# Fitting a helical minibinder to the surface of a cupin

How does a protein grip a surface where so much of what is on offer is backbone? This site, on a cupin 2 conserved barrel domain-containing protein from Actinomycetota, mixes glycines, alanines and a proline with larger nonpolar side chains and several acids. A binder has to cover the greasy parts without cutting polar groups off from water and leaving them unpartnered.

The target sequence: MHVSTSDLPIKMNALGAVARHQGDFGTAFGTLAAEHLVLATGVDVAPLLAGLDDGLCFAPHWGYLIRGRVVVTYGDGSTEVCDAGQCVHWPAGHTVRVEDEAEIVMFSPAAEHHAVMNHMLGVLATIPA

The starting minibinder, 84 residues long: SREKFMRALATFHANMIFIVKLFNATDDDKIKRFLYGNAAKKLRSFREYVARHGPDDPVAKALDVEFAGYVEAQRREVEARAAQ

Computed backbone of the complex, before any changes:
């Protein structure tokens, strides 16, 4: 799911403070990892997921798209276009490709993220430099 | 903007070459089919990007020929394996 920051419901607007809030933005549990991604146009994560069940990332992601545009594809074949200025949540079972050079801050369950990252690094290591 | 365009072409190329190398490194029919699918999608994404940003660029045209060749070769191999 995605939502522009300007579309988040106002919960407070007083004394020079404006707070926007959405309480239902997916479910997380446990320790979180944080990451900062800079992804060039033409980057696609899907080949690095080769050998995972259905070729999909099983770590759910929450984040903010600072700039650019990405396309998320889910296991049912559905797609979601995410643009700069949006809060995002990508449930488990996704892949991502970059349409416009993107900068993203992401948070994910640490154990699942570590497992997916190690898998992708393993795939990269099968091809000599 | 020319520099940005050329960097994007180089990134598309490096990612396509990586898919080709992975495809050639595995003997698993399911993984080969998965990587062929990824290569085909990447070619479509490449063509969409080029159409928006540089439809007449000679480097982009050369890459299109190269990418189409890889995708066709992978398609033939995947189909040949499925026929056995």
């Amino acid at each position: 799911m995605h939502v522009s920051t300007s579309d988040l419901p106002i919960k407070m607007n007083a004394l020079g403070a404006v707070a926007r809030h959405q309480g239902d933005f997916g479910t997380a549990f446990g320790t979180l990892a944080a990451e900062h991604l800079v992804l060039a146009t033409g980057v696609d994560v899907a080949p690095l997921l080769a050998g995972l069940d259905d070729g999909l990332c099983f770590a759910p992601h929450w984040g903010y798209l600072i700039r650019g545009r990405v396309v998320v594809t889910y296991g049912d074949g559905s797609t979601e276009v995410c643009d700069a200025g949006q809060c995002v949540h990508w449930p488990a079972g996704h892949t991502v490709r970059v349409e416009d050079e993107a900068e993203i801050v992401m948070f994910s369950p640490a154990a699942e993220h570590h497992a997916v990252m190690n898998h992708m690094l393993g795939v990269l290591a099968t091809i000599p430099a | 903007s020319r520099e940005k365009f050329m960097r994007a072409l180089a990134t598309f190329h490096a990612n396509m070459i990586f898919i080709v190398k992975l495809f050639n490194a595995t003997d698993d029919d399911k993984i080969k089919r998965f990587l062929y699918g990824n290569a085909a999608k990447k070619l479509r994404s490449f063509r969409e990007y080029v159409a928006r940003h540089g439809p007449d660029d000679p480097v982009a045209k050369a890459l299109d020929v190269e990418f189409a060749g890889y995708v066709e070769a992978q398609r033939r191999e995947v189909e040949a394996r499925a026929a056995q």

Every structure and binding effect here is computed, so each is a presumably sensible estimate and none is a measurement. Each mutant is made from, and compared with, the baseline, meaning the best design so far. Residues belong to the binder unless marked as the target's.

## Helix 2 and the surface around target Pro47

What happens if we change Leu35 to Trp? Predicted affinity decreases sharply. Leu35, in helix 2, rests against target Pro47, and with tryptophan there the model cannot place the binder reliably. The indole is probably too bulky for the space beside the rigid proline ring. The starting design remains the baseline.

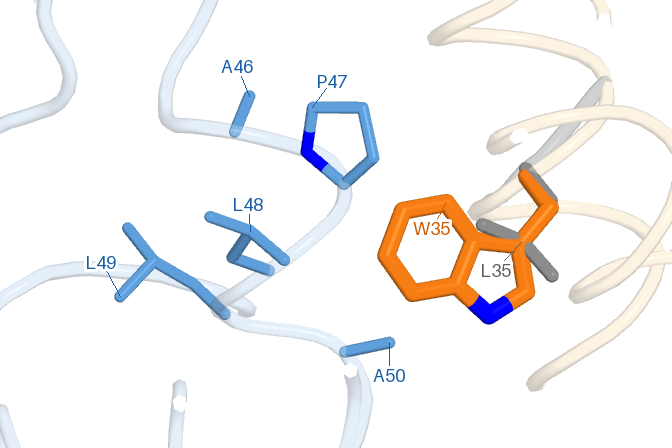
Leu35 to Trp, overlaid on the baseline pose near target Ala46 through Ala50, with the old side chain gray, the new one orange and target residues blue. Only one of the repeated predictions is pictured each time, with dashes for its possible hydrogen bonds; the description keeps to bonds found in a majority of the models.

How about Phe34 to Met together with Tyr49 to Thr? This mutant is far less likely to bind, by the model, and is dropped. Phe34 covers target Ala46, Leu49, Ala50 and Gly55, while Tyr49, farther along helix 2, leans on target Thr41. No dependable arrangement emerges without the two rings. Lost packing is a plausible cause, though we cannot divide the blame.

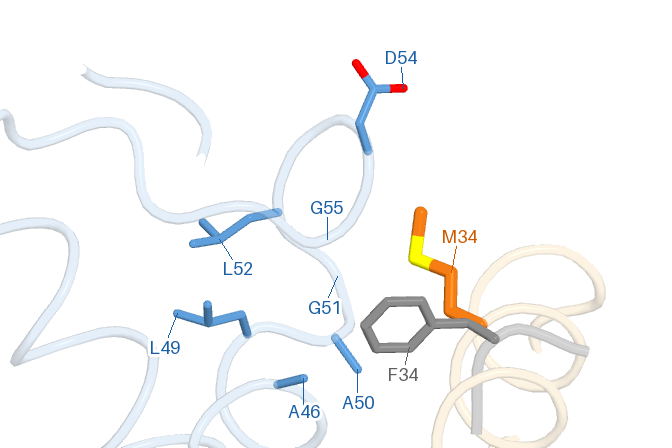
Phe34 to Met, with target Ala46, Leu49, Ala50 and Gly55 among the neighbors.

What follows from Asn15 to Arg with Phe34 to Ile? The predicted effect is strongly negative, so the baseline stands. Asn15, in helix 1, only grazes target Gly42, Val43 and Asp44, and the mutant's contacts are too uncertain to read. Arginine may crowd that loop, or isoleucine may cover the target less well than the ring does.

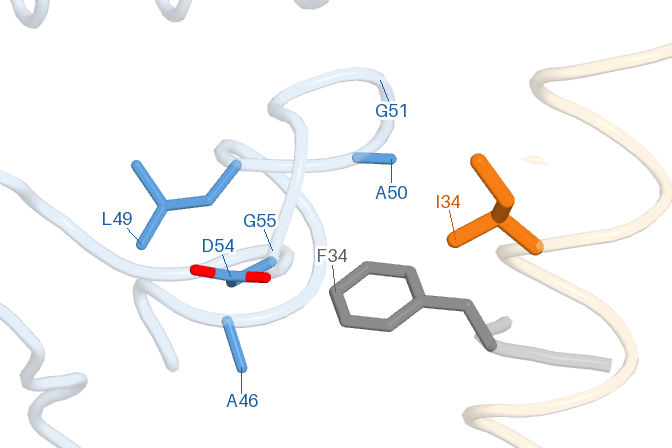
Phe34 to Ile beside target Ala46, Leu49, Ala50 and Gly55.

## Around target Ile127 and Ala46

What does Lys21 to Phe do in helix 1? The mutant is predicted to bind more weakly and is set aside. Lysine touches target Ile127, whereas phenylalanine also reaches target Thr126 and Pro128. Elsewhere, Asn15 and Phe18 pick up target Leu15, and Ser45 hydrogen-bonds to target Arg97, but Leu22 loses target Ile127. Perhaps the ring displaces packing that is worth more than the added contacts.

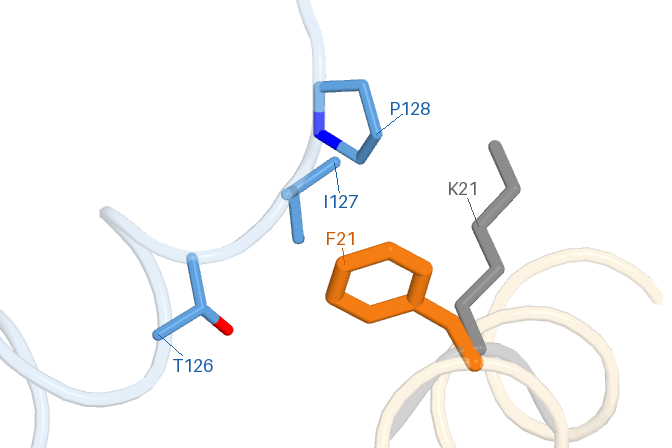
Lys21 to Phe next to target Thr126, Ile127 and Pro128.

And Phe18 to Glu, one turn away? This is predicted to be highly deleterious, and Phe18 stays. Its ring lies among target Leu48, Val123, Leu124 and Ile127, while the glutamate mutant finds no convincing placement. A carboxylate here would presumably give up its water with no polar partner in return.

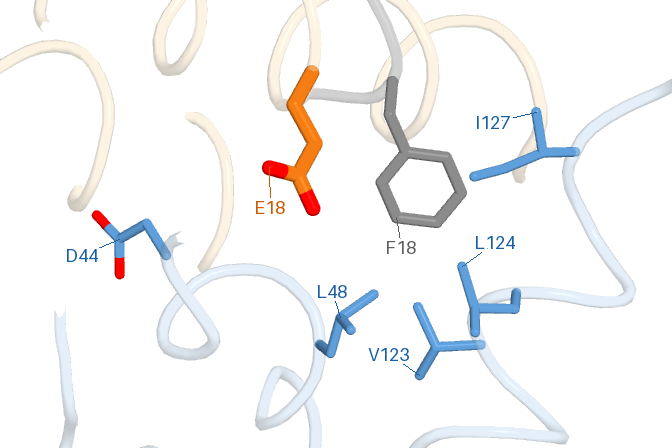
Phe18 to Glu with target Asp44, Leu48, Val123, Leu124 and Ile127.

How does helix 2 respond to Asn38 to Gly plus Arg52 to His? Predicted affinity falls steeply, and neither mutation is kept. Asn38 sits against target Ala46 and Pro47, and Arg52 just brushes target Glu99. The mutant's position is unresolved. Glycine removes a packing side chain and tends to loosen helices, making it a suspect, but its effect is not isolated.

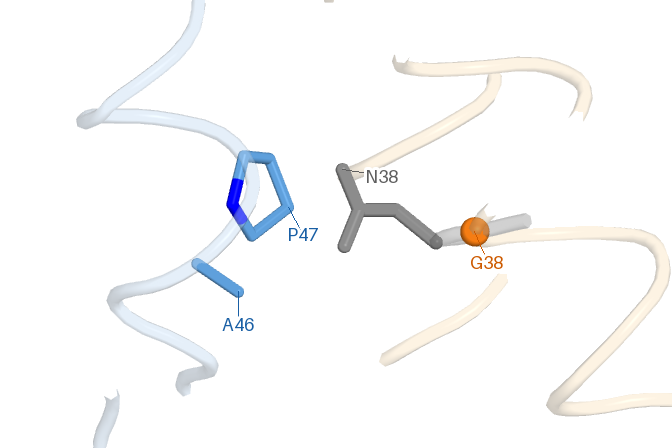
Asn38 to Gly opposite target Ala46 and Pro47.

What comes of Ala25 to Met, toward the end of helix 1? By the model, the mutant is less likely to bind, so alanine remains. Ala25 makes only glancing contact with target Ile127. There may be little room for a longer side chain, although the mutant's modelled complex is too uncertain to show it.

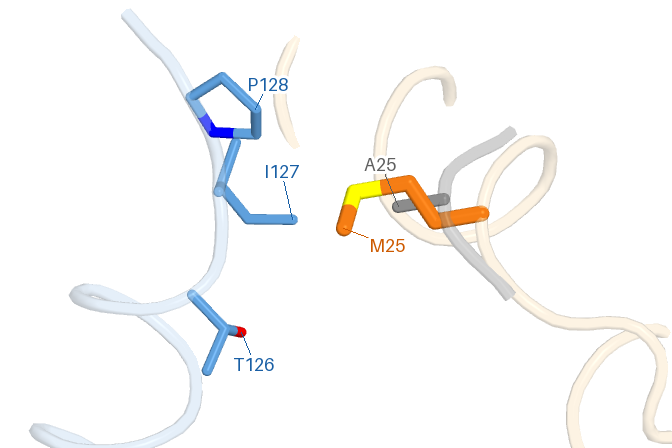
Ala25 to Met near target Thr126, Ile127 and Pro128.

## The target stretch from Ala46 to Gly55

What if we change Phe34 to Tyr? Predicted affinity increases, and this mutant becomes the baseline. The ring still covers target Ala46, Ala50 and Gly55, though no longer target Leu49, and it now hydrogen-bonds to the backbone of target Ala46 and Gly55. Salt bridges also appear from Lys4 to target Asp100 and from Lys42 to target Asp44. Small residues leave backbone accessible, and the added hydroxyl seems to exploit that while preserving most of the packing.

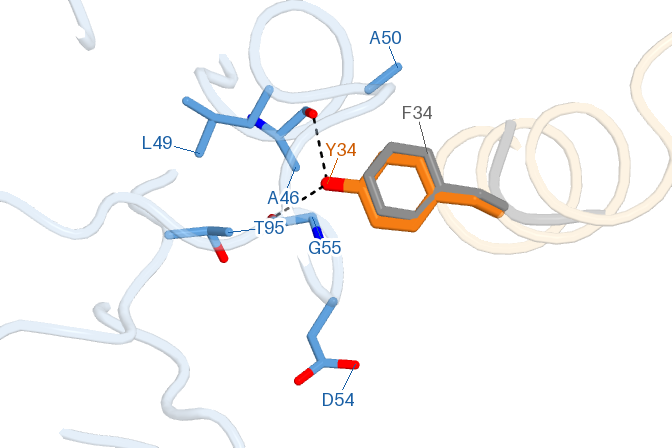
Phe34 to Tyr among target Ala46, Leu49, Ala50, Asp54, Gly55 and Thr95.

Where do Asn38 to Val and Tyr49 to Val take us? The pair is predicted to be about neutral and is not carried forward. Val38 meets target Ala46 and Pro47 as asparagine does, while Val49 lets go of target Thr41. Arg7 replaces Ala8 against that threonine, Asn15 bonds to the backbone of target Gly42, and Phe18 reaches target Pro47. Salt bridges to target Asp100 and Glu101 disappear, so gains and losses may cancel.

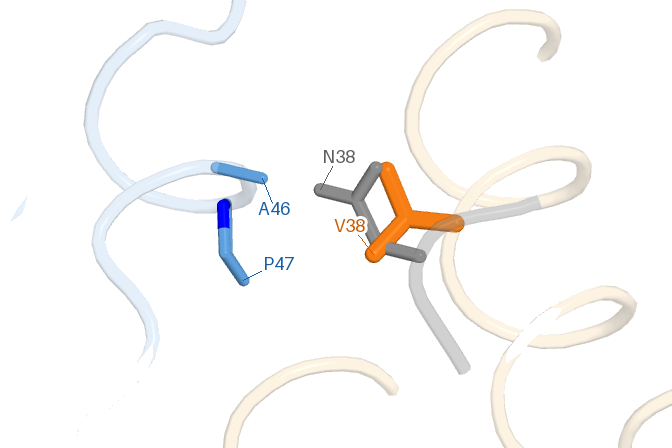
Asn38 to Val facing target Ala46 and Pro47.

## The middle of helix 1

How does Leu22 to His fare? It is predicted to bind much more weakly, and leucine is retained. Leu22 spans target Pro47, Val123 and Ile127, but the histidine mutant yields no trustworthy complex. A flat, polar imidazole is probably a poor match for these nonpolar neighbors.

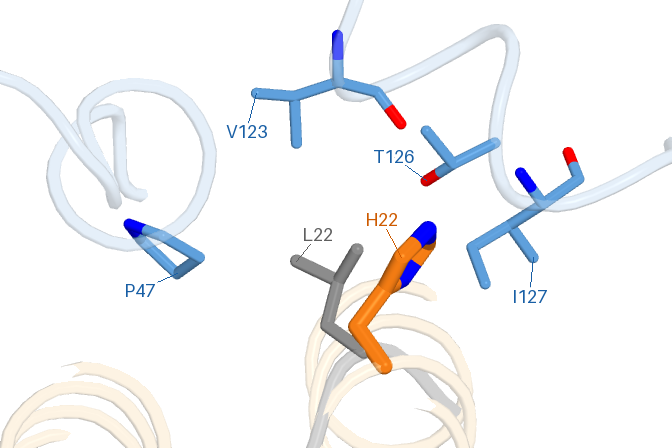
Leu22 to His, overlaid on the baseline pose, with target Pro47, Val123, Thr126 and Ile127.

What if Phe18 to Glu comes with Ser45 to Glu? The predicted effect is severely negative, leaving the baseline unchanged. The mutant, which cannot be placed with confidence, gives up the ring against target Leu48, Val123, Leu124 and Ile127. It also replaces the helix 2 serine that hydrogen-bonds to target Arg97. Glutamate could in principle pair with that arginine, but it does not rescue a mutation already damaging on its own.

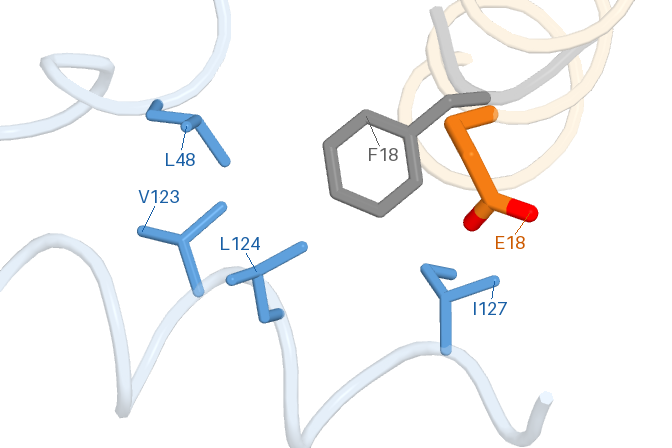
Phe18 to Glu, superimposed on the baseline pose beside target Leu48, Val123, Leu124 and Ile127.

What is the effect of Asn15 to Gln? The mutant is predicted to bind more tightly, and Gln15 joins Tyr34 in the baseline. Where asparagine skims the target's loop, glutamine lies against target Val43 and hydrogen-bonds to the backbone of target Asp44. The extra methylene apparently brings the amide within reach. Ile31 also gains target Gly51, while Thr11 loses target Val43, Phe18 loses target Val123, and the salt bridge from Lys42 to target Asp44 opens.

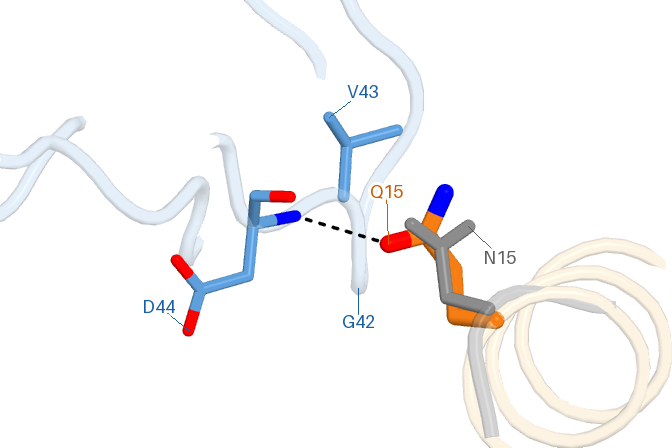
Asn15 to Gln alongside target Gly42, Val43 and Asp44.

## Behind the contact surface

What about His53 to Phe, in helix 2? Predicted affinity is essentially unchanged, and the baseline keeps histidine. Neither side chain makes lasting contact with the target, which probably explains the indifference.

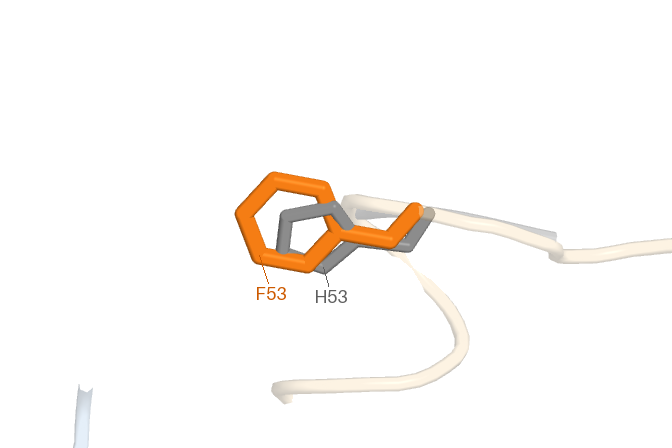
His53 to Phe, with no target residue near enough to draw.

And Val65 to Pro, in helix 3? Binding becomes far less likely, by the model, so valine stays. Val65 has no consistent target contact, yet the mutant has no reliable bound position. Proline lacks a backbone amide hydrogen and disrupts helices, so the damage probably comes through the binder's own fold.

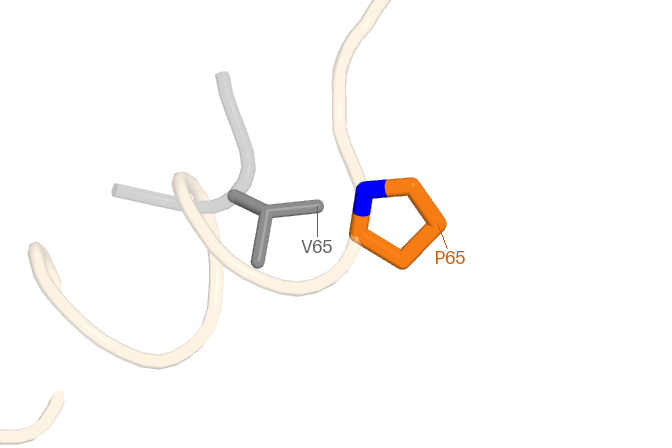
Val65 to Pro, with no target residue within drawing distance.

## Near target Asp44 and Leu48

What happens with Lys42 to Arg, in helix 2? The mutation is predicted to be strongly deleterious and is discarded. Lysine hydrogen-bonds to the backbone of target Gly42. Arginine keeps that bond and adds both packing and a salt bridge with target Asp44. These contacts do not explain the outcome.

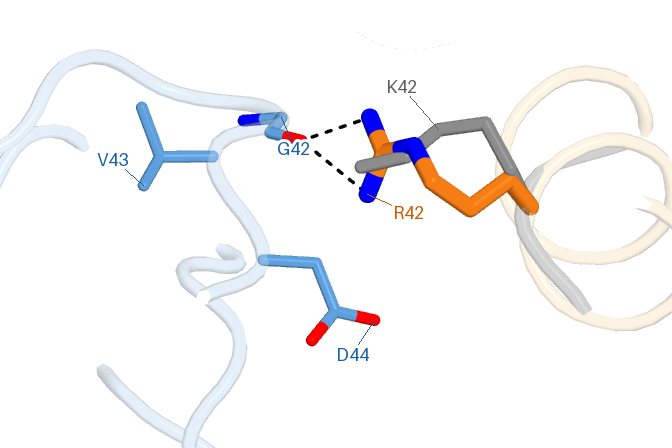
Lys42 to Arg beside target Gly42, Val43 and Asp44.

How does Phe18 to Trp compare with the baseline? Predicted affinity decreases greatly, and phenylalanine is kept. Tryptophan retains target Leu48, Leu124 and Ile127 and adds target Pro47 and Val123. However, Leu22 comes off target Pro47, and Lys41 loses a hydrogen bond to target Thr73 while also moving away from the like-charged target Arg97. The larger ring may take space from its neighbors and shift the fit.

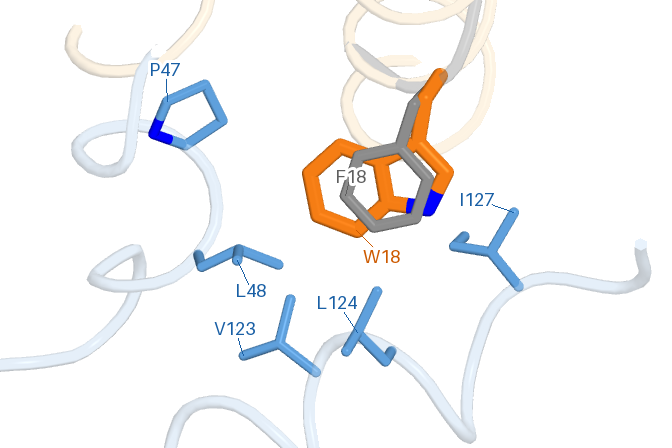
Phe18 to Trp among target Pro47, Leu48, Val123, Leu124 and Ile127.

What do Ala40 to Val and Lys42 to Met do together? The predicted effect is strongly positive, and both enter the baseline. Position 40 has no stable target contact before or after. Met42 gives up lysine's backbone hydrogen bond and only grazes target Gly42 and Asp44. Phe18 gains target Pro47, and Lys41 again parts from target Thr73 and Arg97. The contacts offer no clear explanation. Removing a charge may lower the cost of shedding water, or valine may improve the binder's internal packing, but neither mutation is tested alone.

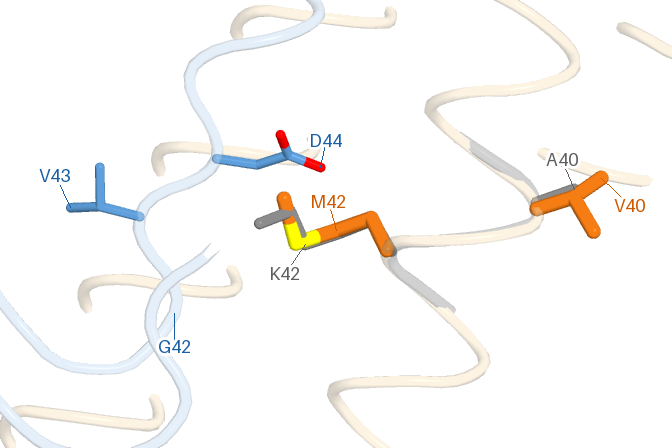
Lys42 to Met and Ala40 to Val, with target Gly42, Val43 and Asp44.

## The target loop around Asp53

What results from Tyr34 to Arg with Val78 to Leu? The mutant is predicted to bind about as tightly as the baseline, which stays in place. Tyrosine's backbone bonds to target Ala46 and Gly55 give way to arginine's backbone bonds to target Ala50, Leu52 and Asp53. Arginine also lies along target Ala50, Asp54 and Gly55, and Ile31 gains target Ala50. Position 78, in helix 3, makes no steady contact either way. This suggests that position 34 can do without a ring if its side chain both packs and bonds to backbone.

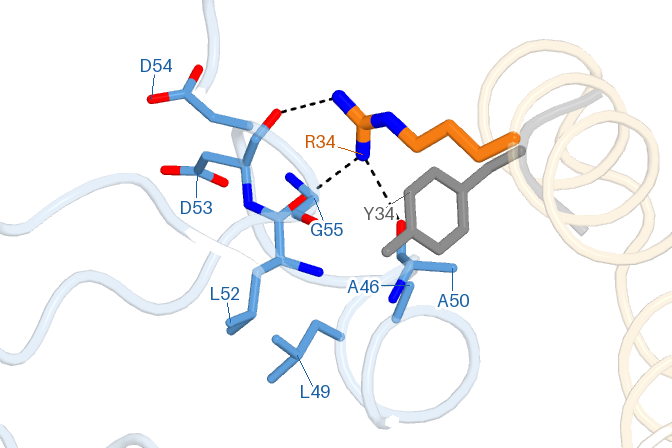
Tyr34 to Arg near target Ala50, Leu52, Asp53, Asp54 and Gly55.

## The whole interface

The best design overall carries Asn15 to Gln, Phe34 to Tyr, Ala40 to Val and Lys42 to Met, and it is predicted to bind far more tightly than the starting design.

Its sequence: SREKFMRALATFHAQMIFIVKLFNATDDDKIKRYLYGNAVKMLRSFREYVARHGPDDPVAKALDVEFAGYVEAQRREVEARAAQ

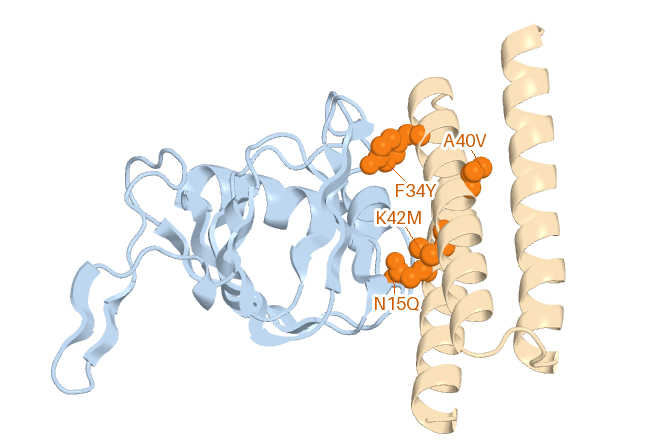
The final complex, with the target pale blue, the binder pale orange and side chains that differ from the start as orange spheres.

So what does this target want? The predictions favor a closely fitted nonpolar center, with Phe18 and Leu22 sharing target Pro47, Leu48, Val123, Leu124 and Ile127, and Leu35 against target Pro47 and Ala50. Around it they favor side chains that pack while hydrogen-bonding to target backbone: glutamine at 15 and tyrosine at 34, where arginine appears comparable. Methionine at 42 is favored in company with valine at 40. Positions 38 and 49 jointly tolerate valine, and position 53 tolerates phenylalanine.

The predictions disfavor charged or polar replacements at 18 and 22, tryptophan at 18 or 35, phenylalanine at 21, methionine at 25, arginine at 42 and proline within helix 3 at 65. They also caution against judging a design by added contacts, since several mutants touch more of the target and are still predicted to bind more weakly.